Engineer: The target is an outer membrane efflux domain protein from Leptospira: MKLSIKEELENRYATILAGKDILEGAKKRREEANKFYRGLSERFRQGRFTAVAVKTALDNVIQSELQVAQAKIQLNIDILRYELAKNHIFEKFGVNVNDIIDRLMKMTDTKQTDLKF

The starting nanobody, numbered sequentially like the target, is: QVQLVESGGGLVQAGGSLRLSCAASGSISSDNIMGWYRQAPGKQRELVAAINRGGFTFYADSVKGRFTLSRDNAKNTVYLQMNSLKPEDTAVYYCNVDDGGQYWGQGTQVTVSS

The predicted pose of the binder on its target:
């Protein structure tokens, strides 16, 4: 149980890091899709490309926006799952954290009682 | 001045494959579009496929699913993999670089026999 909880947190954190990389990749793809659309649109106005080519480039921009949105949503879900897992651990250890502090004060004998606060 | 070196054309039977290459030498802007046009006898030159530095592509409907355009940015070279060739694909294929000006290859003949 305790080793599984530590491994779960480590795996969820690794998933968040992977999700950030995916989001950055999607943002870079969006930037390049927009460059293609703007480039074809300019050349279309000059008679050097077809309206169909510009429409295809616009469809790529739309698809890249969907990919960015999807990556953002998934990253937020992964972050929320990580926070929920941490809250579950704090619920179990919250009671024990106070007990641990009390035990440490008792085990350190006079060190804590010698310090006037 | 940009120079375009084309290769890979020829005669092939229907259903066969060819791979065209085009290397651009000289100074071209980083915002360029490379691709291929073709012109069959008695017809106007048509855009076949185009690709930018980011790898985004356009394909004419007549070649979608059969032709694949790819690009090596380090070499300023594009490759057109033509699969499932049809007699209707017979044309002179021209490499094109568009970086604000247009540069054309001399063309390479592709002939697809039935």
């Amino acid at each position: 149980m305790k080793l599984s909880i530590k491994e779960e947190l480590e795996n969820r954190y690794a998933t968040i890091l992977a999700g950030k990389d995916i989001l950055e990749g999607a943002k870079k793809r969006r930037e390049e899709a927009n460059k293609f659309y703007r480039g074809l649109s300019e050349r279309f106005r000059q008679g050097r490309f077809t309206a169909v080519a510009v429409k295809t480039a616009l469809d790529n921009v739309i698809q890249s926006e969907l990919q960015v949105a999807q990556a953002k949503i998934q990253l937020n879900i992964d972050i929320l799952r990580y926070e929920l897992a941490k809250n579950h651990i704090f619920e179990k250890f919250g009671v024990n954290v106070n007990d641990i502090i009390d035990r440490l004060m008792k085990m350190t004998d006079t060190k804590q009682t010698d310090l006037k606060f | 001045q940009v120079q375009l070196v084309e290769s890979g054309g020829g005669l092939v039977q229907a259903g066969g494959s060819l791979r065209l290459s085009c290397a651009a030498s000289g100074s071209i802007s980083s915002d360029n579009i490379m691709g291929w046009y073709r012109q069959a006898p008695g017809k106007q030159r048509e855009l076949v496929a185009a690709i930018n530095r980011g790898g985004f592509t356009f394909y004419a409907d007549s070649v979608k699913g059969r032709f694949t355009l790819s690009r090596d940015n380090a070499k300023n070279t594009v490759y057109l993999q033509m699969n499932s060739l049809k007699p209707e694909d017979t044309a002179v294929y021209y490499c094109n670089v568009d970086d604000g000006g247009q540069y054309w290859g001399q063309g390479t003949q592709v002939t697809v026999s039935s």

Analyst: All structures and effects on binding here are a prediction model's estimates, and none is measured.

Engineer: Judge the Q102→S mutant, in the binder's CDR3: does predicted binding drop?

Analyst: No, it holds steady. Neither version settles into a dependable position on the target, so there are no contacts to compare. The starting design remains our template.

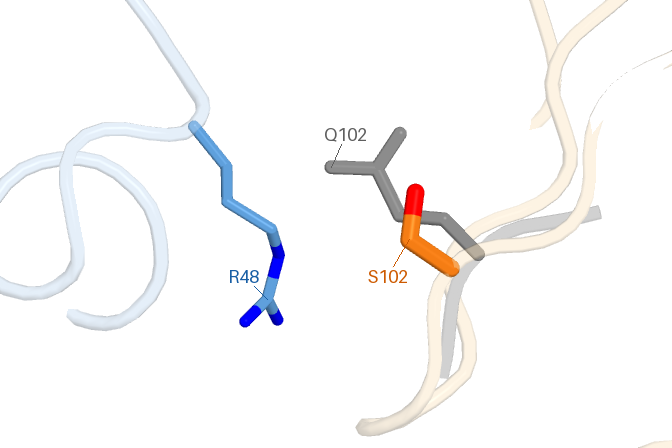
Binder Q102→S near target R48, with old side chains gray, new ones orange and target residues blue in all close-ups. Dashes in these pictures mark polar contacts in a single prediction; the text counts only contacts that most of the models share.

Engineer: What's the binding outcome of D98→S with D99→N, also in CDR3?

Analyst: A predicted reduction. The pair removes two negative charges, which may matter, but the placement stays uncertain. The template is unchanged.

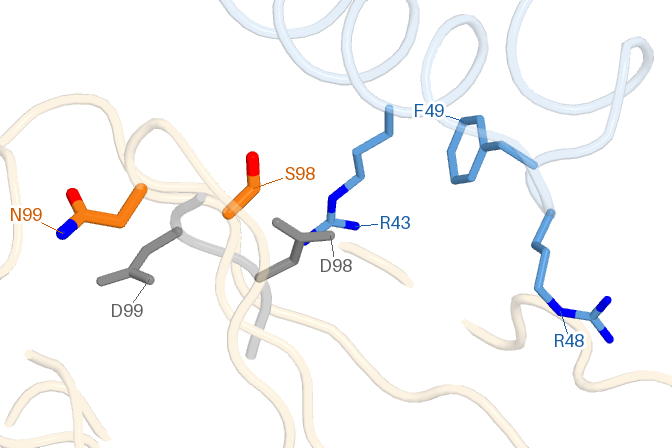
Binder D98→S and D99→N with target R43, R48 and F49.

Engineer: Predict the direction in which G54→A and F58→L, in CDR2, shift affinity.

Analyst: Neither direction; affinity is likely unchanged. Adding a methyl group and trading a ring for a branched chain leave the binding position unresolved, and neither mutation is kept.

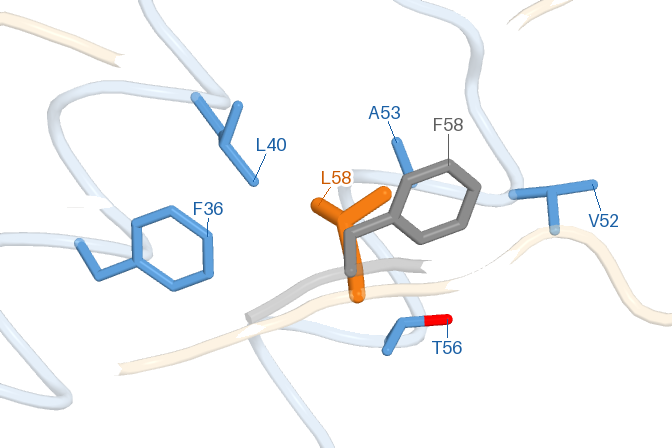
Binder F58→L with target F36, L40, V52, A53 and T56.

Engineer: Do G54→H, F56→Y and Q102→D render the binder less effective?

Analyst: Yes, less effective in the prediction. CDR2 gains bulk and polarity while CDR3 gains an acid, but without trustworthy contacts I can't single out a cause.

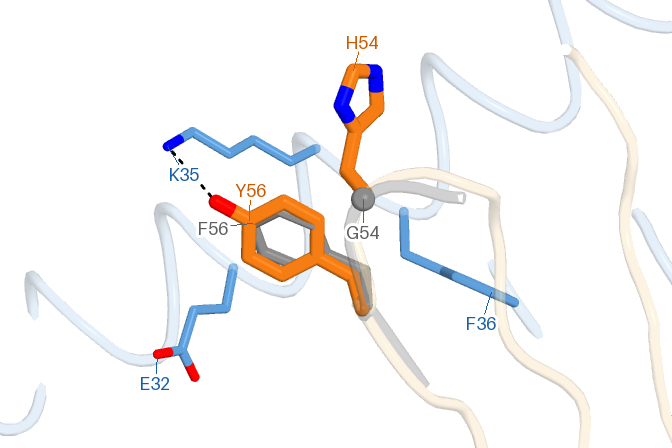
Binder F56→Y and G54→H with target E32, K35 and F36, the old binder overlaid on the new pose.

Engineer: Judge I33→V in CDR1, together with G54→L and T57→V: does binding drop?

Analyst: Yes, it is predicted to drop. Position 33 shrinks and CDR2 becomes greasier, with no reliable docking to explain the loss.

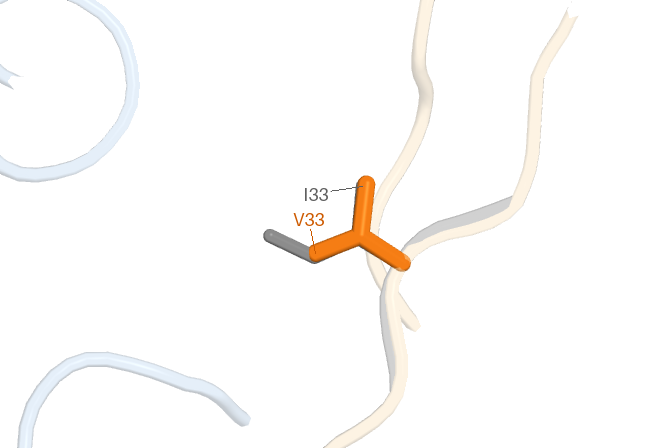
Binder I33→V, the old binder overlaid on the new pose.

Engineer: What's the outcome of I33→L with F56→Y?

Analyst: A reduction in expected binding. These are modest changes, a shifted branch and an added hydroxyl, and the unsettled complex doesn't show which one costs.

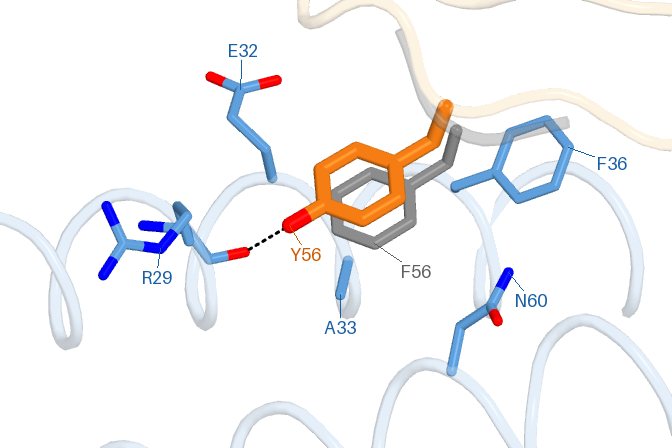
Binder F56→Y with target R29, E32, A33, F36 and N60.

Engineer: Which way do A50→G and N52→F in CDR2, plus D98→N, shift affinity?

Analyst: Downward; affinity likely drops. Again an acid leaves position 98, but CDR2 is reshaped too, and the interface remains undefined.

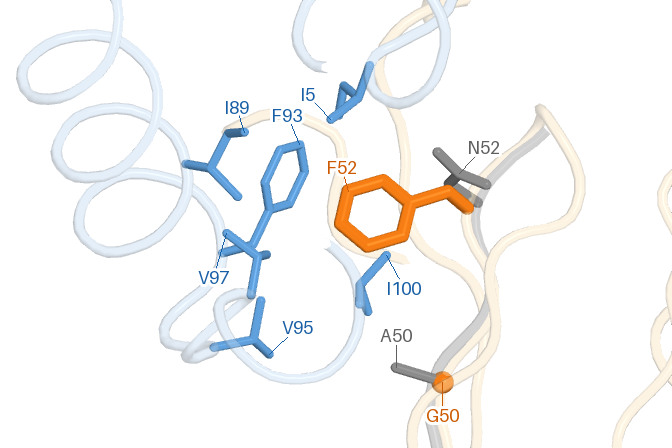
Binder N52→F and A50→G with target I5, I89, F93, V95, V97 and I100, the old binder overlaid on the new pose.

Engineer: Do N52→W and F56→V make the binder less effective?

Analyst: Yes, by the prediction. Moving aromatic bulk from position 56 to 52 yields no convincing arrangement either, so the template is still the starting design.

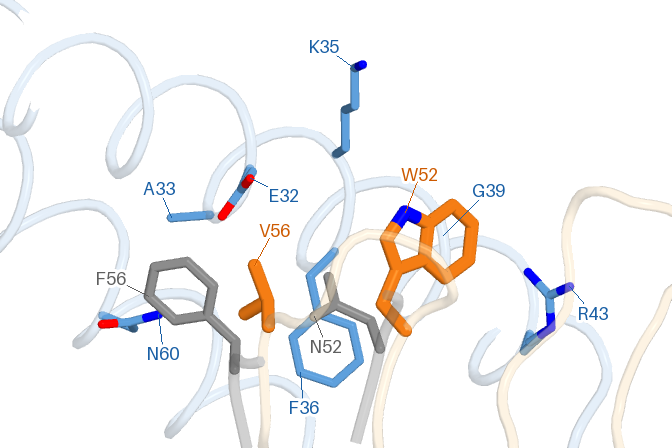
Binder F56→V and N52→W with target residues including E32, F36 and R43.

Engineer: Judge G100→E, in CDR3: does binding drop?

Analyst: No, predicted binding climbs sharply, and this mutant becomes the template. A credible complex now emerges. Binder D98 forms salt bridges with target R43 and R48, while binder N52 rests against target F36, and binder F58 against target V52, A53 and T56.

E100 itself makes no lasting contact, so contacts don't explain the gain. Replacing glycine may restrain the loop, or the extra negative charge may suit the target's arginines.

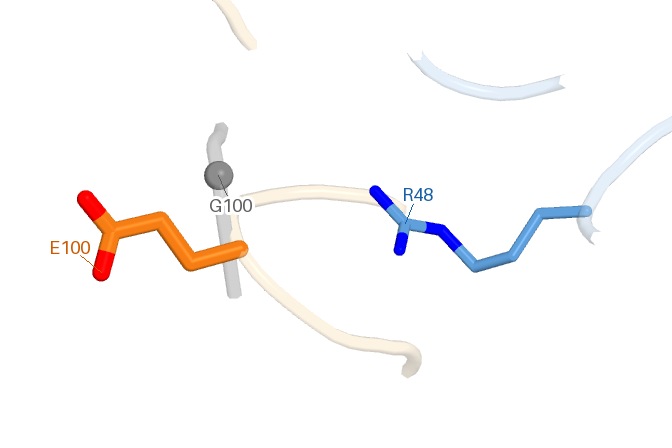
Binder G100→E near target R48.

Engineer: What's the binding outcome of N52→D, F58→K and D98→Y?

Analyst: A large predicted reduction, and the defined complex is lost. Tyrosine cannot replace D98's salt bridges, and lysine brings a charge to the largely nonpolar patch under binder F58. Either could be responsible, and N52→D can't be judged separately. We keep the template.

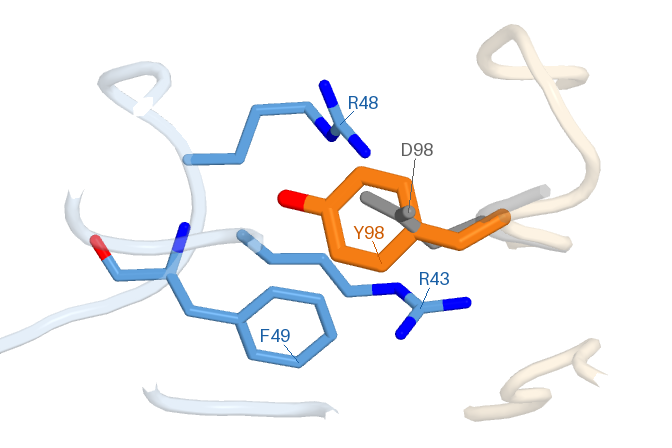
Binder D98→Y with target R43, R48 and F49, overlaid on the template's pose.

Engineer: Predict how G54→A with D99→E shifts affinity.

Analyst: Upward; affinity likely rises, and both enter the template. Binder G54 only grazes target E32, whereas alanine's methyl group lets it sit against that residue. Binder 99 exchanges a faint touch on target R43 for a backbone hydrogen bond with R48. Both plausibly help, though the pair hides their shares.

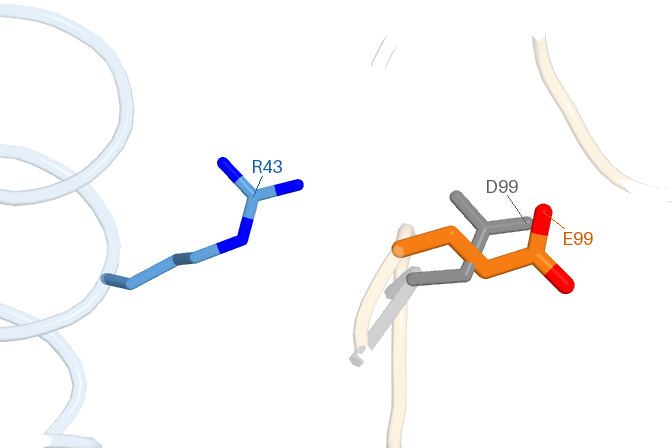
Binder D99→E near target R43.

Engineer: Do A50→T, F58→L and D98→W render the binder less effective?

Analyst: Yes, far less in the prediction, with no dependable placement left. Tryptophan removes the charge that pairs with target R43 and R48, my main suspect. Threonine might also crowd target F49, which binder A50 just reaches, and leucine changes the fit at 58. None is carried forward.

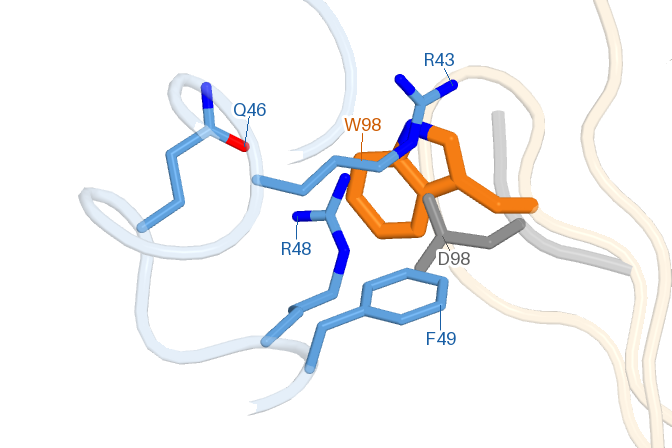
Binder D98→W with target R43, Q46, R48 and F49, overlaid on the template's pose.

Engineer: Judge F56→W, D98→E and E100→Y: does binding drop?

Analyst: Yes, it is predicted to drop steeply, and the docking becomes uncertain. In the template, binder F56 nestles among target R29, E32, A33, F36 and N60, where tryptophan may be too large. Glutamate at 98 keeps the charge but moves it outward, and tyrosine removes the helpful E100. Any of these could contribute.

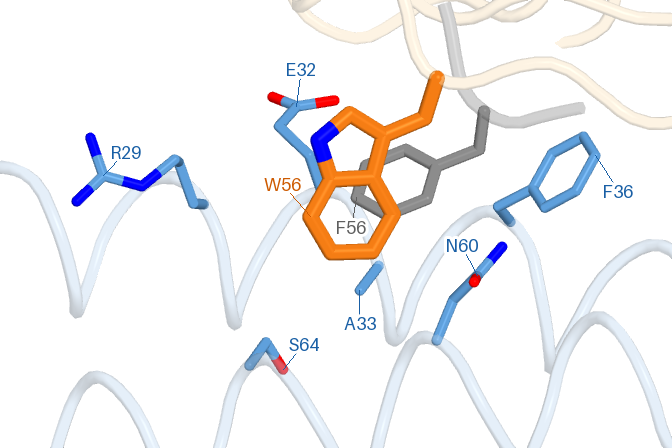
Binder F56→W with target R29, E32, A33, F36, N60 and S64.

Engineer: What's the outcome of N52→D, F58→I and CDR3's G101→Q?

Analyst: A predicted improvement, and all three join the template. Binder I58 keeps the phenylalanine's contacts with target A53 and T56, gives up V52, and reaches F36 and L40. A branched hydrophobic chain may fit better between those helical residues.

Binder D52 lies against target F36 as asparagine does, and Q101, like the glycine, has no persistent partner. I58 is the most visible change, but it isn't isolated. Since D52 is tolerated here, the earlier loss involving it more probably reflects K58 or Y98.

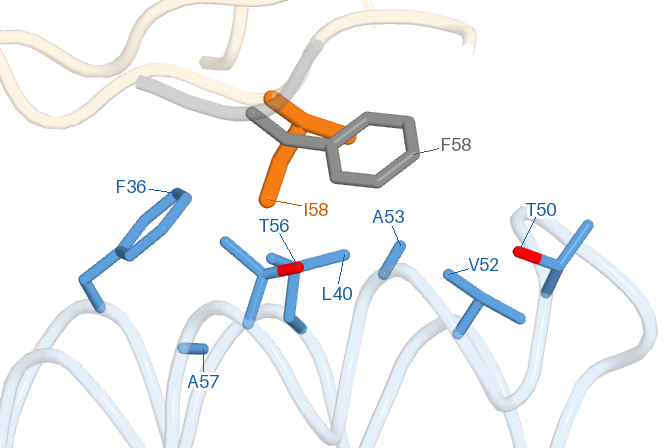
Binder F58→I with target residues including F36, L40, V52, A53 and T56.

Engineer: In which direction does T57→Y, in CDR2, shift affinity?

Analyst: Neither; affinity is likely unchanged. Threonine skims target T56, and the much larger tyrosine adds only a glancing contact with F36. The position seems peripheral, and the template keeps threonine.

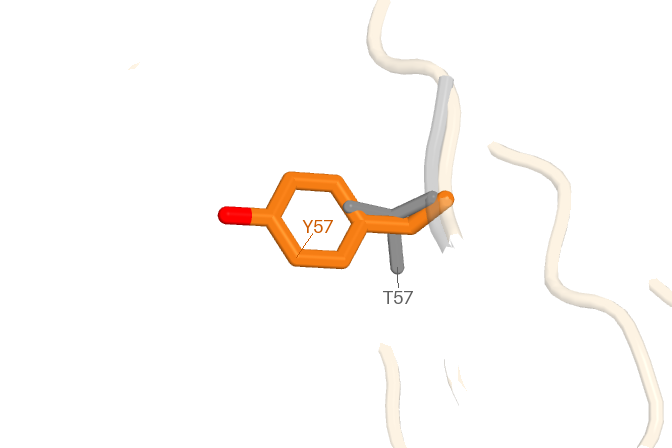
Binder T57→Y, with no target residue close enough to draw.

Engineer: Does T57→Y combined with S30→D, in CDR1, make the binder less effective?

Analyst: No; it is predicted to be about equally effective. Position 30 has no regular partner as either residue, and Y57 only brushes target F36, T56 and N60. An extra acid apparently offers little without a positive partner, so the template stands.

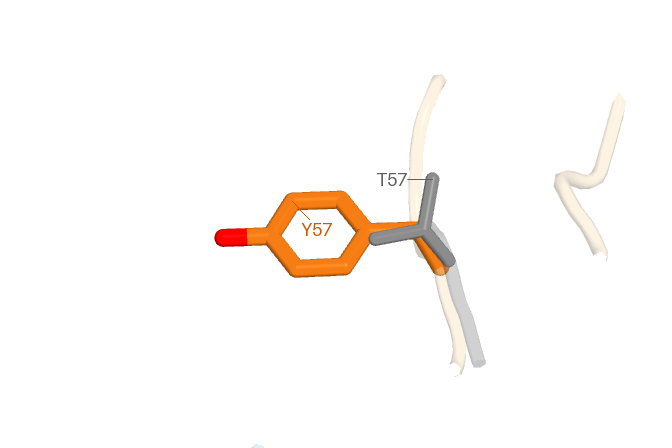
Binder T57→Y in the mutant that also carries S30→D.

Engineer: Judge N32→S and I33→F in CDR1, with D98→Y: does binding drop?

Analyst: Yes, heavily in the prediction, and the binder no longer finds a clear position. Binder N32 only grazes target R43, but I33 fits against target L40, R43 and F49, where a rigid ring may not. D98's salt bridges are forfeited too, so there are two strong suspects. The template stays.

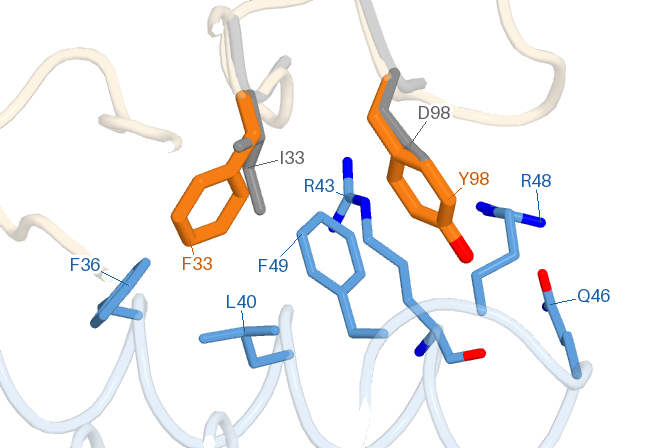
Binder D98→Y and I33→F with target F36, L40, R43, Q46, R48 and F49, overlaid on the template's pose.

Engineer: What's the binding outcome of F56→M with E100→M?

Analyst: A predicted reduction, so neither is kept. Methionine at 56 retains target E32, A33 and F36 but loses R29 and N60, suggesting that a flexible chain covers this surface less well than a ring. Position 100 still just reaches target R48, now without a complementary charge. A new backbone hydrogen bond between binder T57 and target N60 evidently doesn't compensate.

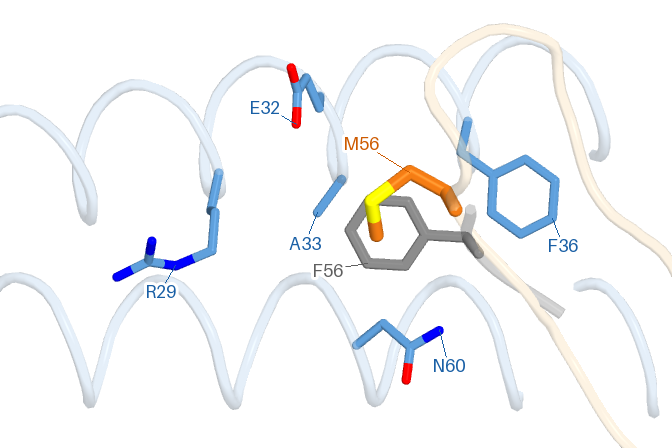
Binder F56→M with target R29, E32, A33, F36 and N60.

Engineer: Predict how E99→D shifts affinity.

Analyst: Neither way; affinity is likely unchanged. The backbone hydrogen bond with target R48 gives way to light contacts with R43 and R48. Either acid seems adequate here, which hints that G54→A matters more in the earlier pair, although the background differs. The template keeps E99.

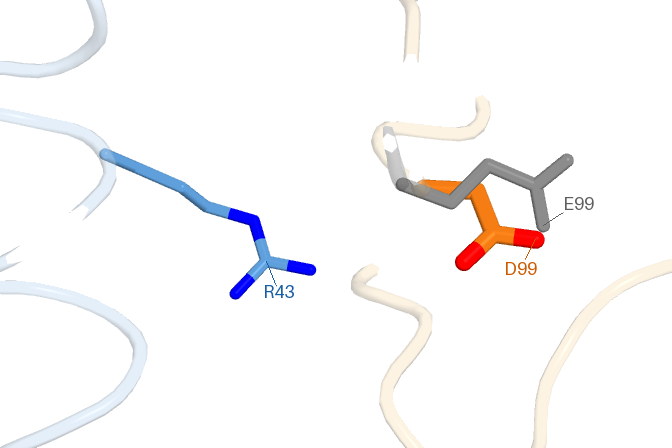
Binder E99→D near target R43.

Engineer: Which design comes out best overall?

Analyst: The template carrying N52→D, G54→A, F58→I, D99→E, G100→E and G101→Q. Its predicted binding is far better than the starting design's, though confidence in its interface is only moderate.

Its sequence is: QVQLVESGGGLVQAGGSLRLSCAASGSISSDNIMGWYRQAPGKQRELVAAIDRAGFTIYADSVKGRFTLSRDNAKNTVYLQMNSLKPEDTAVYYCNVDEEQQYWGQGTQVTVSS

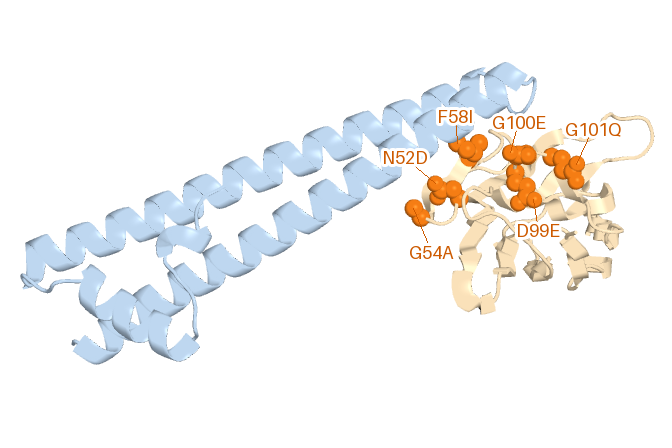
The final complex, with the target pale blue, the binder pale orange and side chains that differ from the start as orange spheres.

Engineer: What does this target want from a binder?

Analyst: The predictions favor an acidic CDR3 facing target R43 and R48. Binder D98 is central, forming salt bridges with both, hydrogen bonding through backbone with R43 and leaning on F49. Backbone hydrogen bonds also link binder D31 to target R43 and binder E99 to target R48, which binder Q102 also contacts. Either acid serves at 99. Glutamate at 100 gives the one large gain traceable to a single mutation, despite little direct contact.

Beside this charged patch, they favor well-fitted hydrophobic side chains. Binder I33, A50 and framework L47 gather around target F49. On the target's helices, binder F56 spreads across R29, E32, A33, F36 and N60, and binder I58 covers F36, L40, A53 and T56. A small alanine suits binder 54, meeting target E32 and making a backbone hydrogen bond with R29, while binder D52 adjoins target F36.

The predictions argue against replacing binder D98, F56 or I33. Every mutant that does so fares worse, though each also carries other mutations. Lysine at 58 and giving up E100 are suspect on the same terms, while tyrosine at 57 and an acid at 30 bring no expected benefit.